Substitutions in an antibody Fv against ribosomal protein eL20

The target was the large ribosomal subunit protein eL20 from Methanothermobacter thermautotrophicus: MKMKTKIFRVKGKFLMGDKLQPFTKELNAIREEEIYERLYSEFGSKHRVPRSKVKIEEIEEISPEEVQDPVVKALVQR

The starting Fv, with its heavy chain (HC) and light chain (LC) each numbered sequentially, was: VH: QVQLVQSGAEVKKPGASVKVSCKAFGYTFTSYTIHWVRQAPGQGLEWVGWIKIKSGLRRYAQKFQGRVTMTRDTSISTAYMELSRLRSDDTAVYYCARRLFRFSRPLASWGQGTMVTVSS VL: DIQMTQSPSSVSASVGDRVTIACQASQYIYNLLNWYQQRPGKAPQLLIYAADDLQSGVPSRFSGSGSGTDFTLTINSLQPEDFATYYCQQGYKLPLTFGGGTKLEIK

The predicted pose of the binder on its target:
């Protein structure tokens, strides 16, 4: 049985230096709990922001038609 | 100000179906997700599922999969939950609730509840 | 599924007392824990979300704490309207699950 990918839109803020930066990310995942580790890992690798400086505020499961990120849109249309 | 008003009590026989309505007031109905939660007499709370009003995306607890259908009619700001092949252990108060966008997925505004009694 | 265990199942207290209710998750849920109050014959009402954030309109005598698996709801200086049943709920993964409830009764 193939597990279907879900799509999530996550909003929050991260602290870069003394500046609080808002973010919106769209992610596909099989399970919701994957989102937490993937976001924290991405901020660590791309922005060098530790977990303690990332605040996830909102999470929403979205349909393929609602996707705005062109990379995610291309992936879910395959 | 936010208010969810549910349809009235139902008495059903085993094997029948029930459809409970939940009419929303005081907010933009299409902007939120509606959850359904039930409570058997003298018991705790059990999540049934949710429907995202705008897109129609829906998720159900595994134990209800195949027996529950959640729908909505945006023209009258009303969500519905239909439960089929009723059993006596489906006897409960069924609540609709509006989920906040918060990460912890809290249910902030609840309907008054609809008693569904399943008896032979 | 994540099991939510509340203790105690009931407690008797007097107006003015401080009461503490515990909630334990069967697995790590970060701070994704909500608290509800249900008065007899009424729907539940949200008190606290994300472990320690008070919902709008909730009196400051209510507070929440905890993370991971162990969470606490505290009611300072009980009022007559606080005698109700309290439920915790995890929002970490589906299905959303609730604790068994704690009934707070007047002594």
């Amino acid at each position: 049985m193939k597990m279907k990918t879900k799509i999530f839109r996550v909003k929050g803020k991260f602290l870069m230096g003394d500046k609080l930066q808002p973010f919106t990310k769209e992610l596909n995942a099989i399970r919701e709990e994957e989102i937490y580790e993937r976001l924290y890992s991405e901020f660590g690798s791309k922005h060098r922001v530790p977990r303690s400086k990332v605040k996830i505020e909102e999470i929403e499961e979205i349909s393929p038609e609602e996707v705005q990120d062109p990379v995610v849109k291309a992936l879910v249309q395959r | 100000q936010v208010q969810l008003v549910q349809s009235g009590a139902e008495v059903k026989k085993p094997g029948a179906s029930v459809k409970v309505s939940c009419k929303a007031f005081g907010y933009t109905f299409t902007s939120y997700t509606i959850h359904w939660v039930r409570q058997a007499p003298g018991q705790g709370l059990e999540w049934v599922g949710w429907i995202k009003i705008k897109s129609g995306l829906r998720r159900y607890a595994q134990k209800f999969q195949g027996r529950v259908t959640m729908t909505r009619d945006t023209s009258i700001s009303t969500a519905y939950m239909e439960l089929s092949r009723l059993r006596s252990d489906d006897t409960a108060v069924y609540y609709c609730a509006r989920r906040l966008f918060r990460f912890s997925r809290p249910l902030a505004s609840w309907g008054q509840g609809t008693m569904v009694t399943v008896s032979s | 599924d994540i099991q939510m265990t509340q203790s105690p199942s009931s407690v008797s207290a007097s107006v003015g007392d401080r009461v503490t209710i515990a909630c334990q998750a069967s697995q790590y849920i970060y701070n994704l824990l909500n608290w509800y109050q249900q008065r007899p014959g009424k729907a539940p009402q949200l008190l606290i979300y994300a472990a320690d954030d008070l919902q709008s309109g909730v009196p400051s005598r209510f507070s929440g704490s905890g993370s991971g698996t162990d969470f606490t709801l505290t009611i300072n200086s009980l009022q007559p309207e606080d005698f109700a049943t309290y439920y915790c709920q995890q929002g970490y993964k589906l299905p959303l699950t609730f604790g068994g409830g704690t009934k707070l009764e007047i002594k």

All the structures and binding outcomes here were computed, and none was measured.

When HC Arg105His was introduced, the predicted complex with the target was weaker. In the starting design, this CDR-H3 arginine formed a salt bridge with target Glu32. Histidine is shorter and mostly neutral, so it probably could not sustain that pairing, although the mutant could not be placed reliably on the target.

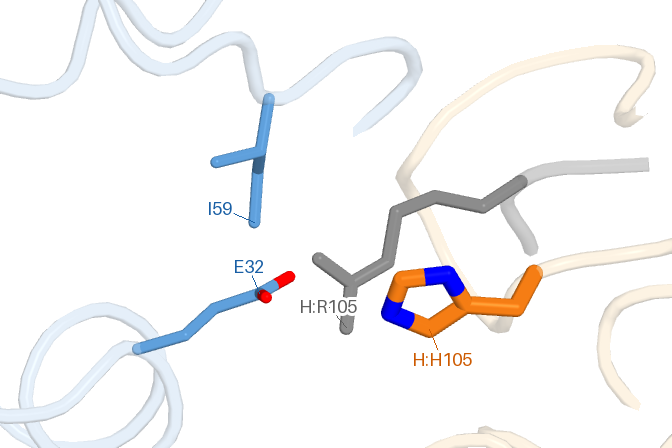
HC Arg105His is shown with the old side chain in gray, the new one in orange, and target Glu32 and Ile59 in blue. In every panel, a dashed line is a polar contact in that particular model; only those that persist from model to model count as bonds in the text.

The next mutant combined HC Leu57Arg and HC Arg59Gln in CDR-H2, and modelled binding dropped. Leu57 had rested against target Glu61 and Ile62, while Arg59 had paired with that same glutamate, despite the like charge of target Lys6 nearby. No dependable binding geometry emerged. Losing either the nonpolar contact or the salt bridge could have been responsible, and the starting design remained the current lead.

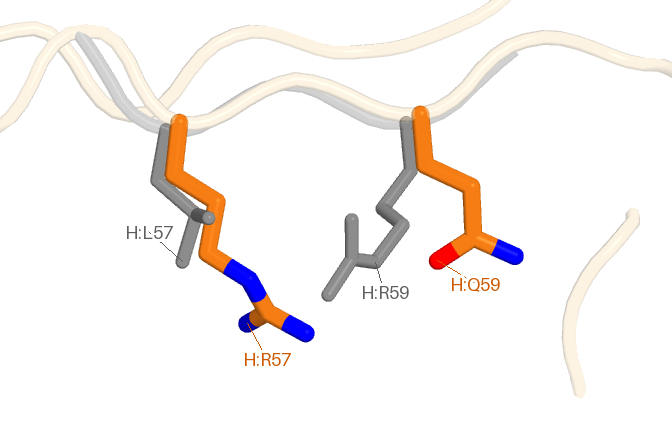
HC Leu57Arg and HC Arg59Gln are shown with the old binder laid onto the new pose.

LC Tyr92Ala was likely beneficial for binding, relative to the current lead. The CDR-L3 tyrosine had lain against Glu33 and Tyr36 on a target helix, whereas the alanine hydrogen-bonded to target Tyr36 through its backbone. Elsewhere, HC Ser104 gained a backbone hydrogen bond with target Glu57 and contact with target Glu58, though HC Arg102 approached the like charge of target Lys13. Removing the ring may have let the loops settle more closely. This mutant became the current lead.

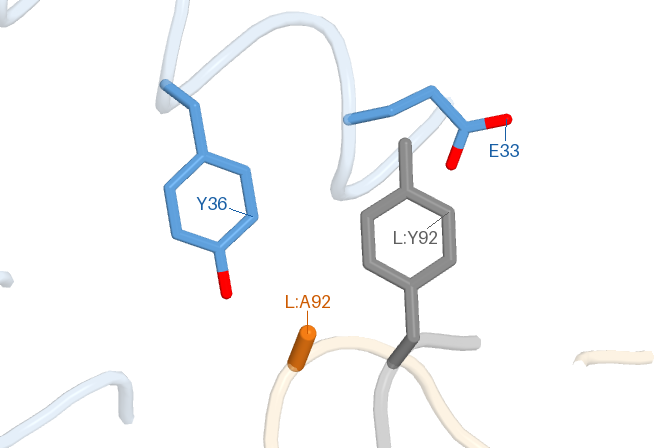
LC Tyr92Ala is shown with target Glu33 and Tyr36.

There was reason to expect that HC Phe103Pro with LC Leu32Ile made binding weaker. In the current lead, the CDR-H3 phenylalanine touched target Glu57 and the CDR-L1 leucine touched target Tyr36. The new contacts were too uncertain to read. Proline removes an aromatic surface and a backbone hydrogen-bond donor, a plausible cost beside a target strand, but this mutant did not separate the substitutions.

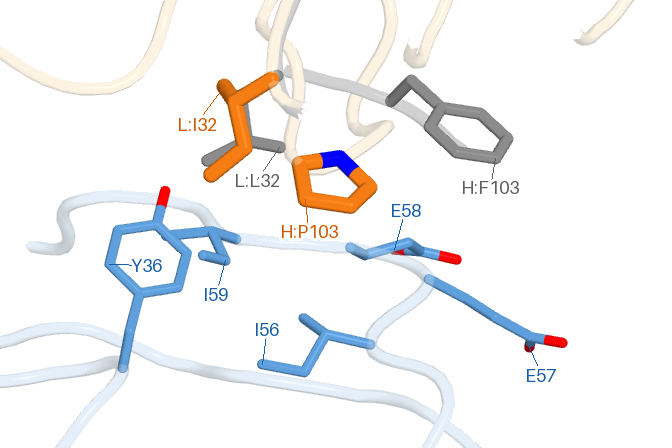
HC Phe103Pro and LC Leu32Ile are shown near target Tyr36 and Ile56 to Ile59, with the old binder laid onto the new pose.

With HC Arg59Asn and LC Leu94Tyr in place, the computed complex was weaker and had no well-defined arrangement. The arginine had supplied the salt bridge to target Glu61, and the backbone of the CDR-L3 leucine had hydrogen-bonded to target Glu32. A neutral amide at HC position 59 had again accompanied a loss, which suggested that the charge mattered, although the bulky tyrosine might also have interfered.

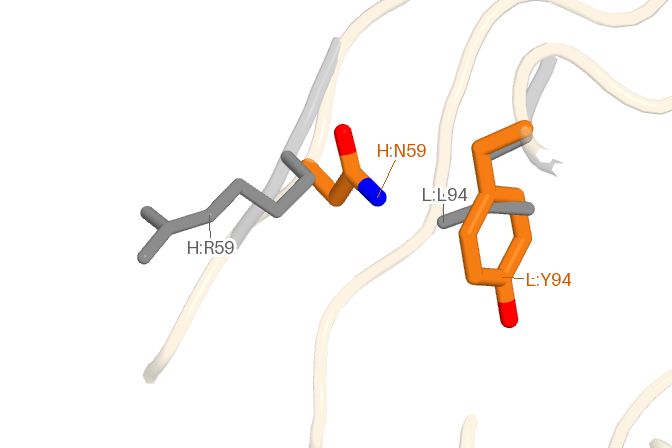
HC Arg59Asn and LC Leu94Tyr are shown with the old binder superimposed on the new pose.

HC Ser55Asn and HC Ser104Tyr were tried together, and predicted binding fell. In CDR-H2, Ser55 had only grazed target Ser63 and Glu66, and the asparagine hydrogen-bonded to the former. In CDR-H3, Ser104 had bonded to the backbone of target Glu57 and Ile59, while the tyrosine bonded to target Glu58 and Glu60 instead. Meanwhile, HC Leu57 lost target Ile62 and LC Leu94 lost target Glu32. The new contacts apparently did not repay those given up.

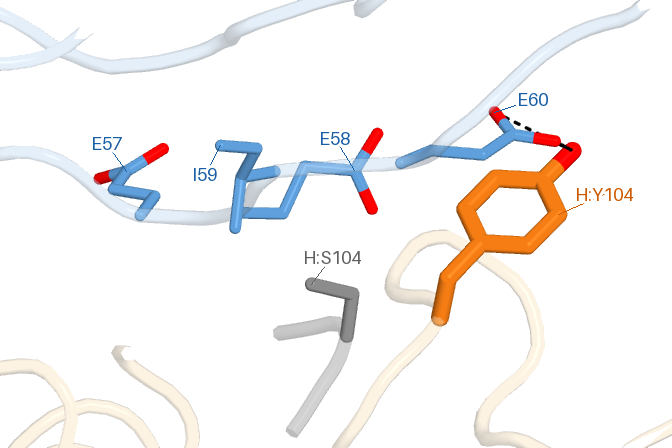
HC Ser104Tyr is shown with target Glu57 to Glu60.

HC Ser104Met alone was likely very detrimental to binding. The serine had sat against target Glu58, bonding to the strand backbone on either side, and with methionine no trustworthy pose was found. Taken with the tyrosine mutant, this suggested that the position suited a small polar residue able to approach the strand closely.

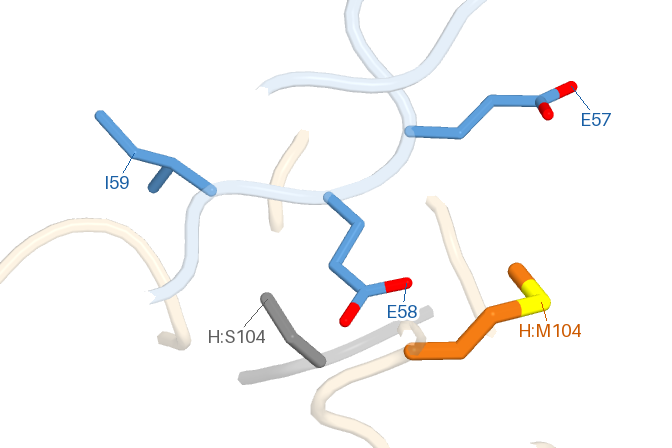
HC Ser104Met is shown with target Glu57, Glu58 and Ile59.

There were grounds to expect weaker binding from HC Arg58Thr. Neither residue at this CDR-H2 position kept a steady contact with the target, so direct contacts did not explain the result. The effect may have passed through the loop: HC Trp50 and HC Leu57 lost their packing against target Glu61 and Ile62, respectively, even as CDR-H3 gained backbone hydrogen bonds to the strand.

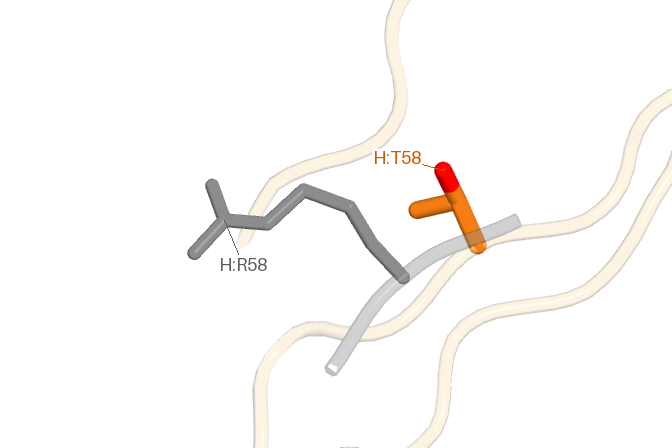
HC Arg58Thr is shown, with no target residue near enough to draw.

When HC Leu57Lys was introduced, the predicted complex was far weaker. Leucine had covered target Glu61 and Ile62, whereas the lysine mutant had no convincing placement. A positive charge might look attractive beside a glutamate, but both lysine and the earlier arginine accompanied losses. The likelier need here was a compact nonpolar surface.

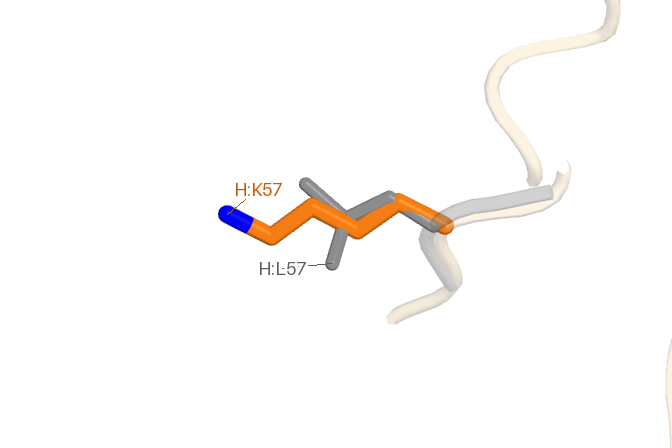
HC Leu57Lys is shown with the old binder laid onto the new pose.

LC Tyr30Ile came next, and binding dropped in the model. The CDR-L1 tyrosine had leaned on target Tyr36 and Tyr40. Isoleucine kept the first of these but exchanged the second for target Ile56, and neighbouring LC Leu32 lost its contact with target Tyr36. A flat ring may have spanned the helix's tyrosines better than a branched side chain could.

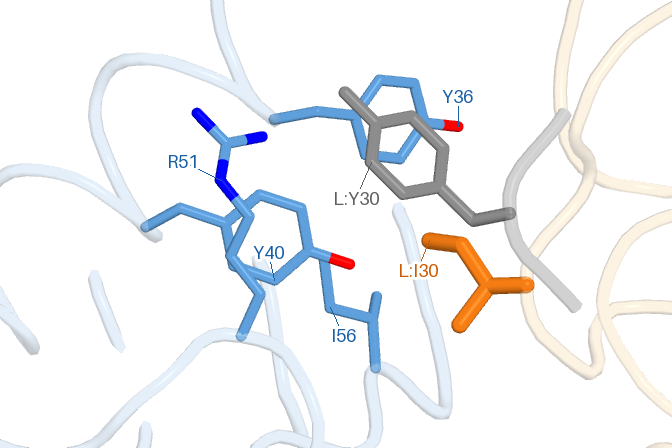
LC Tyr30Ile is shown with target Tyr36, Tyr40, Arg51 and Ile56.

HC Ser55Tyr with HC Arg105Val was likely detrimental to binding. The tyrosine spread over target Ser63, Glu65 and Glu66, a patch that serine had hardly reached. The valine, however, gave up the salt bridge to target Glu32 and merely brushed target Ile59. This agreed with the histidine result at HC position 105, though the tyrosine's own effect remained unknown.

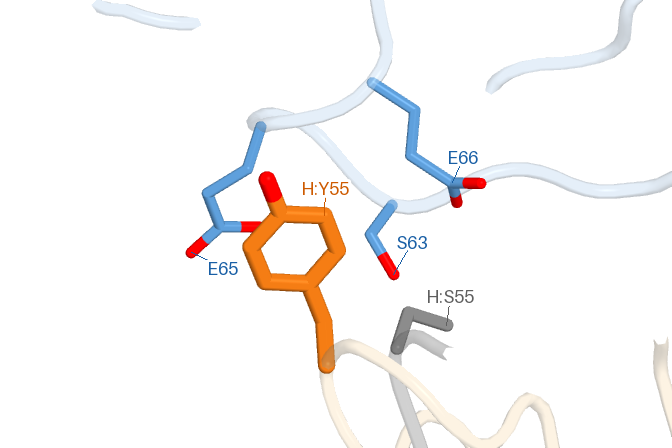
HC Ser55Tyr is shown with target Ser63, Glu65 and Glu66.

There was reason to expect much weaker binding from LC Ala50Tyr. This CDR-L2 alanine had made only glancing contact with target Lys55, and the mutant could not be positioned with any certainty. A light contact need not mean spare room, and the large ring probably crowded the target strand. The current lead still carried only LC Tyr92Ala.

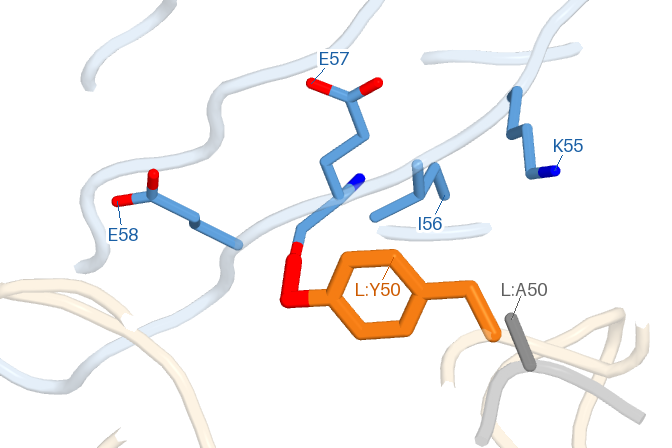
LC Ala50Tyr is shown with target Lys55 to Glu58.

When HC Arg99Asn was introduced, the predicted complex was tighter. The CDR-H3 arginine had formed a salt bridge with target Glu58, yet the asparagine made no lasting contact. Elsewhere, LC Asn31 gained packing against target Lys55, and HC Arg102 moved away from the like charge of target Lys13. Against that, LC Asp53 approached target Glu57, and HC Leu57 and HC Ser104 lost contacts. These mixed changes gave no clear explanation, though a shorter side chain may have eased the fit. The substitution was carried forward in the current lead.

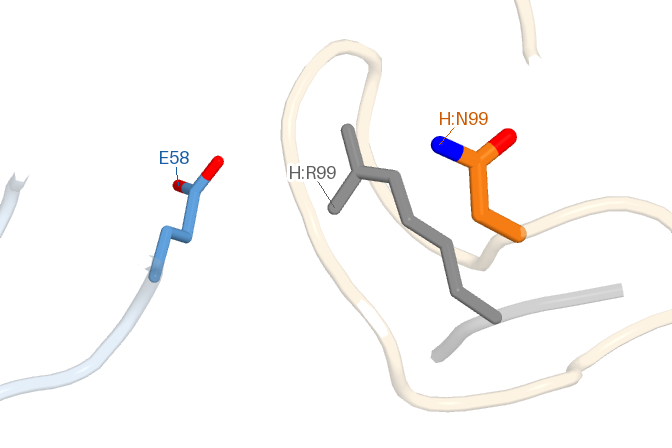
HC Arg99Asn is shown with target Glu58.

LC Tyr30His was tried on this background, and modelled binding held about steady. Histidine preserved the packing against target Tyr36 and Tyr40, added target Ile56, and hydrogen-bonded to target Tyr40 where tyrosine had bonded to target Glu37. Set beside the isoleucine result, this supported a preference for a ring with a polar group. The current lead kept its tyrosine.

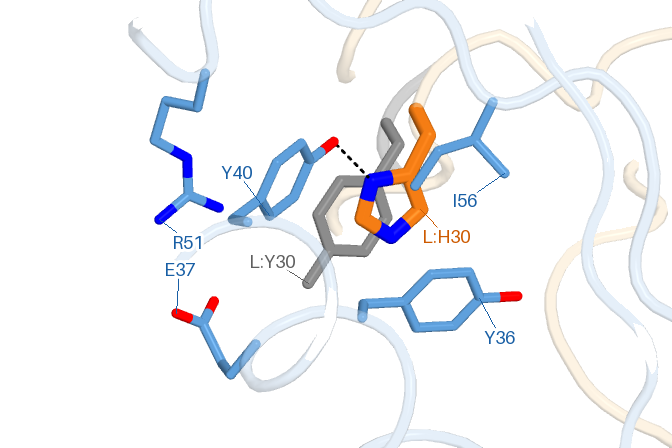
LC Tyr30His is shown with target Tyr36, Glu37, Tyr40, Arg51 and Ile56.

LC Gly91Arg with LC Lys93Arg was likely very harmful to binding. Both original CDR-L3 residues had scarcely met the target. Arg91 now hydrogen-bonded to the backbone of target Ile56 and Glu57, and LC Arg93 formed a salt bridge with target Glu33. But HC Arg105 lost its bond to target Ile59, LC Leu94 its bond to target Glu32, and LC Asn31 its contact with target Lys55. Putting arginine in a glycine's space may have displaced these neighbours, although neither substitution was tested alone.

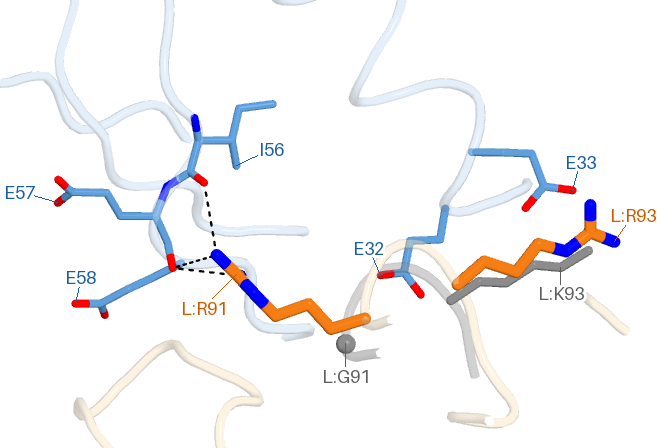
LC Gly91Arg and LC Lys93Arg are shown with target Glu32, Glu33 and Ile56 to Glu58.

HC Phe103Tyr was expected to make binding far weaker. The phenylalanine, whose modelled position varied between designs, lay against target Arg9, Ile62 and Glu66 in the current lead. Tyrosine hydrogen-bonded to target Arg9 and, through its backbone, to target Glu58 and Ile59. At the same time, HC Trp50 came away from target Glu61, and HC Arg105 and LC Leu94 lost their hydrogen bonds. Satisfying the added hydroxyl may have pulled the wider interface out of position.

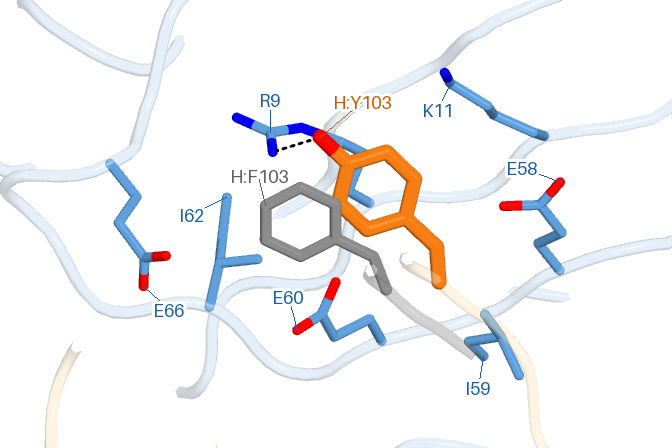
HC Phe103Tyr is shown with target Arg9, Lys11, Glu58 to Glu60, Ile62 and Glu66.

When LC Leu32Ile and LC Leu94Met were introduced, the computed complex was tighter. Isoleucine retained leucine's contacts with target Tyr36 and Ile56 and extended them to target Glu57 and Glu58, while methionine kept the backbone bond to target Glu32. Nearby, LC Asn31 gained a backbone hydrogen bond with target Ile56, though LC Asp53 lost a salt bridge to target Lys55. A closer fit of CDR-L1 along the strand was a plausible cause, but the credit belonged to the pair. Since LC Leu32Ile was tolerated here, proline looked the likelier problem in its earlier pairing. Both substitutions were kept.

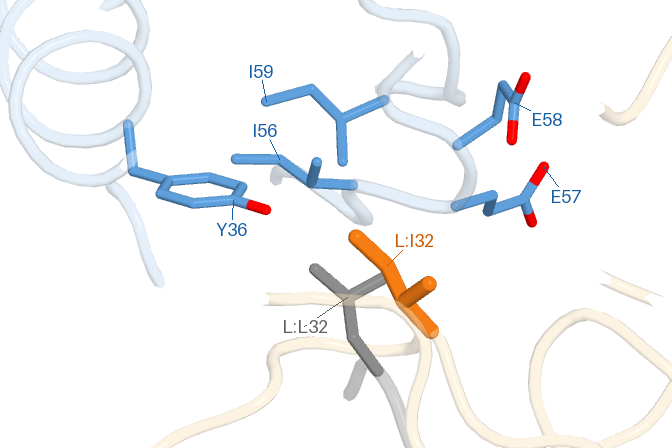
LC Leu32Ile is shown with target Tyr36 and Ile56 to Ile59.

The best design overall thus carried HC Arg99Asn, LC Leu32Ile, LC Tyr92Ala and LC Leu94Met. It was predicted to bind far better than the starting design, with moderate confidence in the modelled interface. Its sequence was: VH: QVQLVQSGAEVKKPGASVKVSCKAFGYTFTSYTIHWVRQAPGQGLEWVGWIKIKSGLRRYAQKFQGRVTMTRDTSISTAYMELSRLRSDDTAVYYCARNLFRFSRPLASWGQGTMVTVSS VL: DIQMTQSPSSVSASVGDRVTIACQASQYIYNILNWYQQRPGKAPQLLIYAADDLQSGVPSRFSGSGSGTDFTLTINSLQPEDFATYYCQQGAKMPLTFGGGTKLEIK

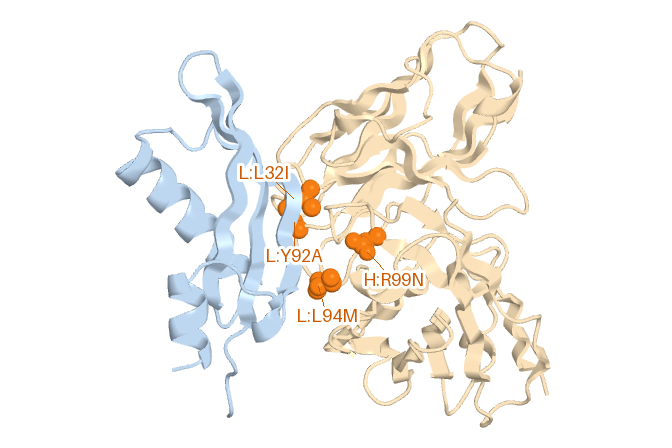
The whole final complex is shown with the target in pale blue, the binder in pale orange, and the side chains that differ from the start as orange spheres.

Taken together, the predictions favored long, positive side chains at particular target glutamates: HC Arg105 at Glu32 and, less directly tested, HC Arg59 at Glu61. HC Lys52 paired with target Glu60 and Glu66, and HC Trp50 covered target Glu61, though neither was varied. For packing, the favored residues were a nonpolar leucine at HC 57, phenylalanine at HC 103, a polar ring at LC 30, and isoleucine at LC 32 together with methionine at LC 94. Small residues were preferred at HC 104, LC 50, LC 92 and perhaps LC 91, where the loops approached target Tyr36 and the strand from Lys55 to Glu60.

The predictions argued against adding bulk at those close approaches, putting a positive charge at HC 57, adding a hydroxyl to HC Phe103, or replacing HC Arg105 or even HC Arg58, which made no steady contact itself. They also gave no general reward for positive charge against this acidic surface, since asparagine outperformed a salt-bridging arginine at HC 99. A new contact had to be weighed against whatever it displaced across the rest of the interface.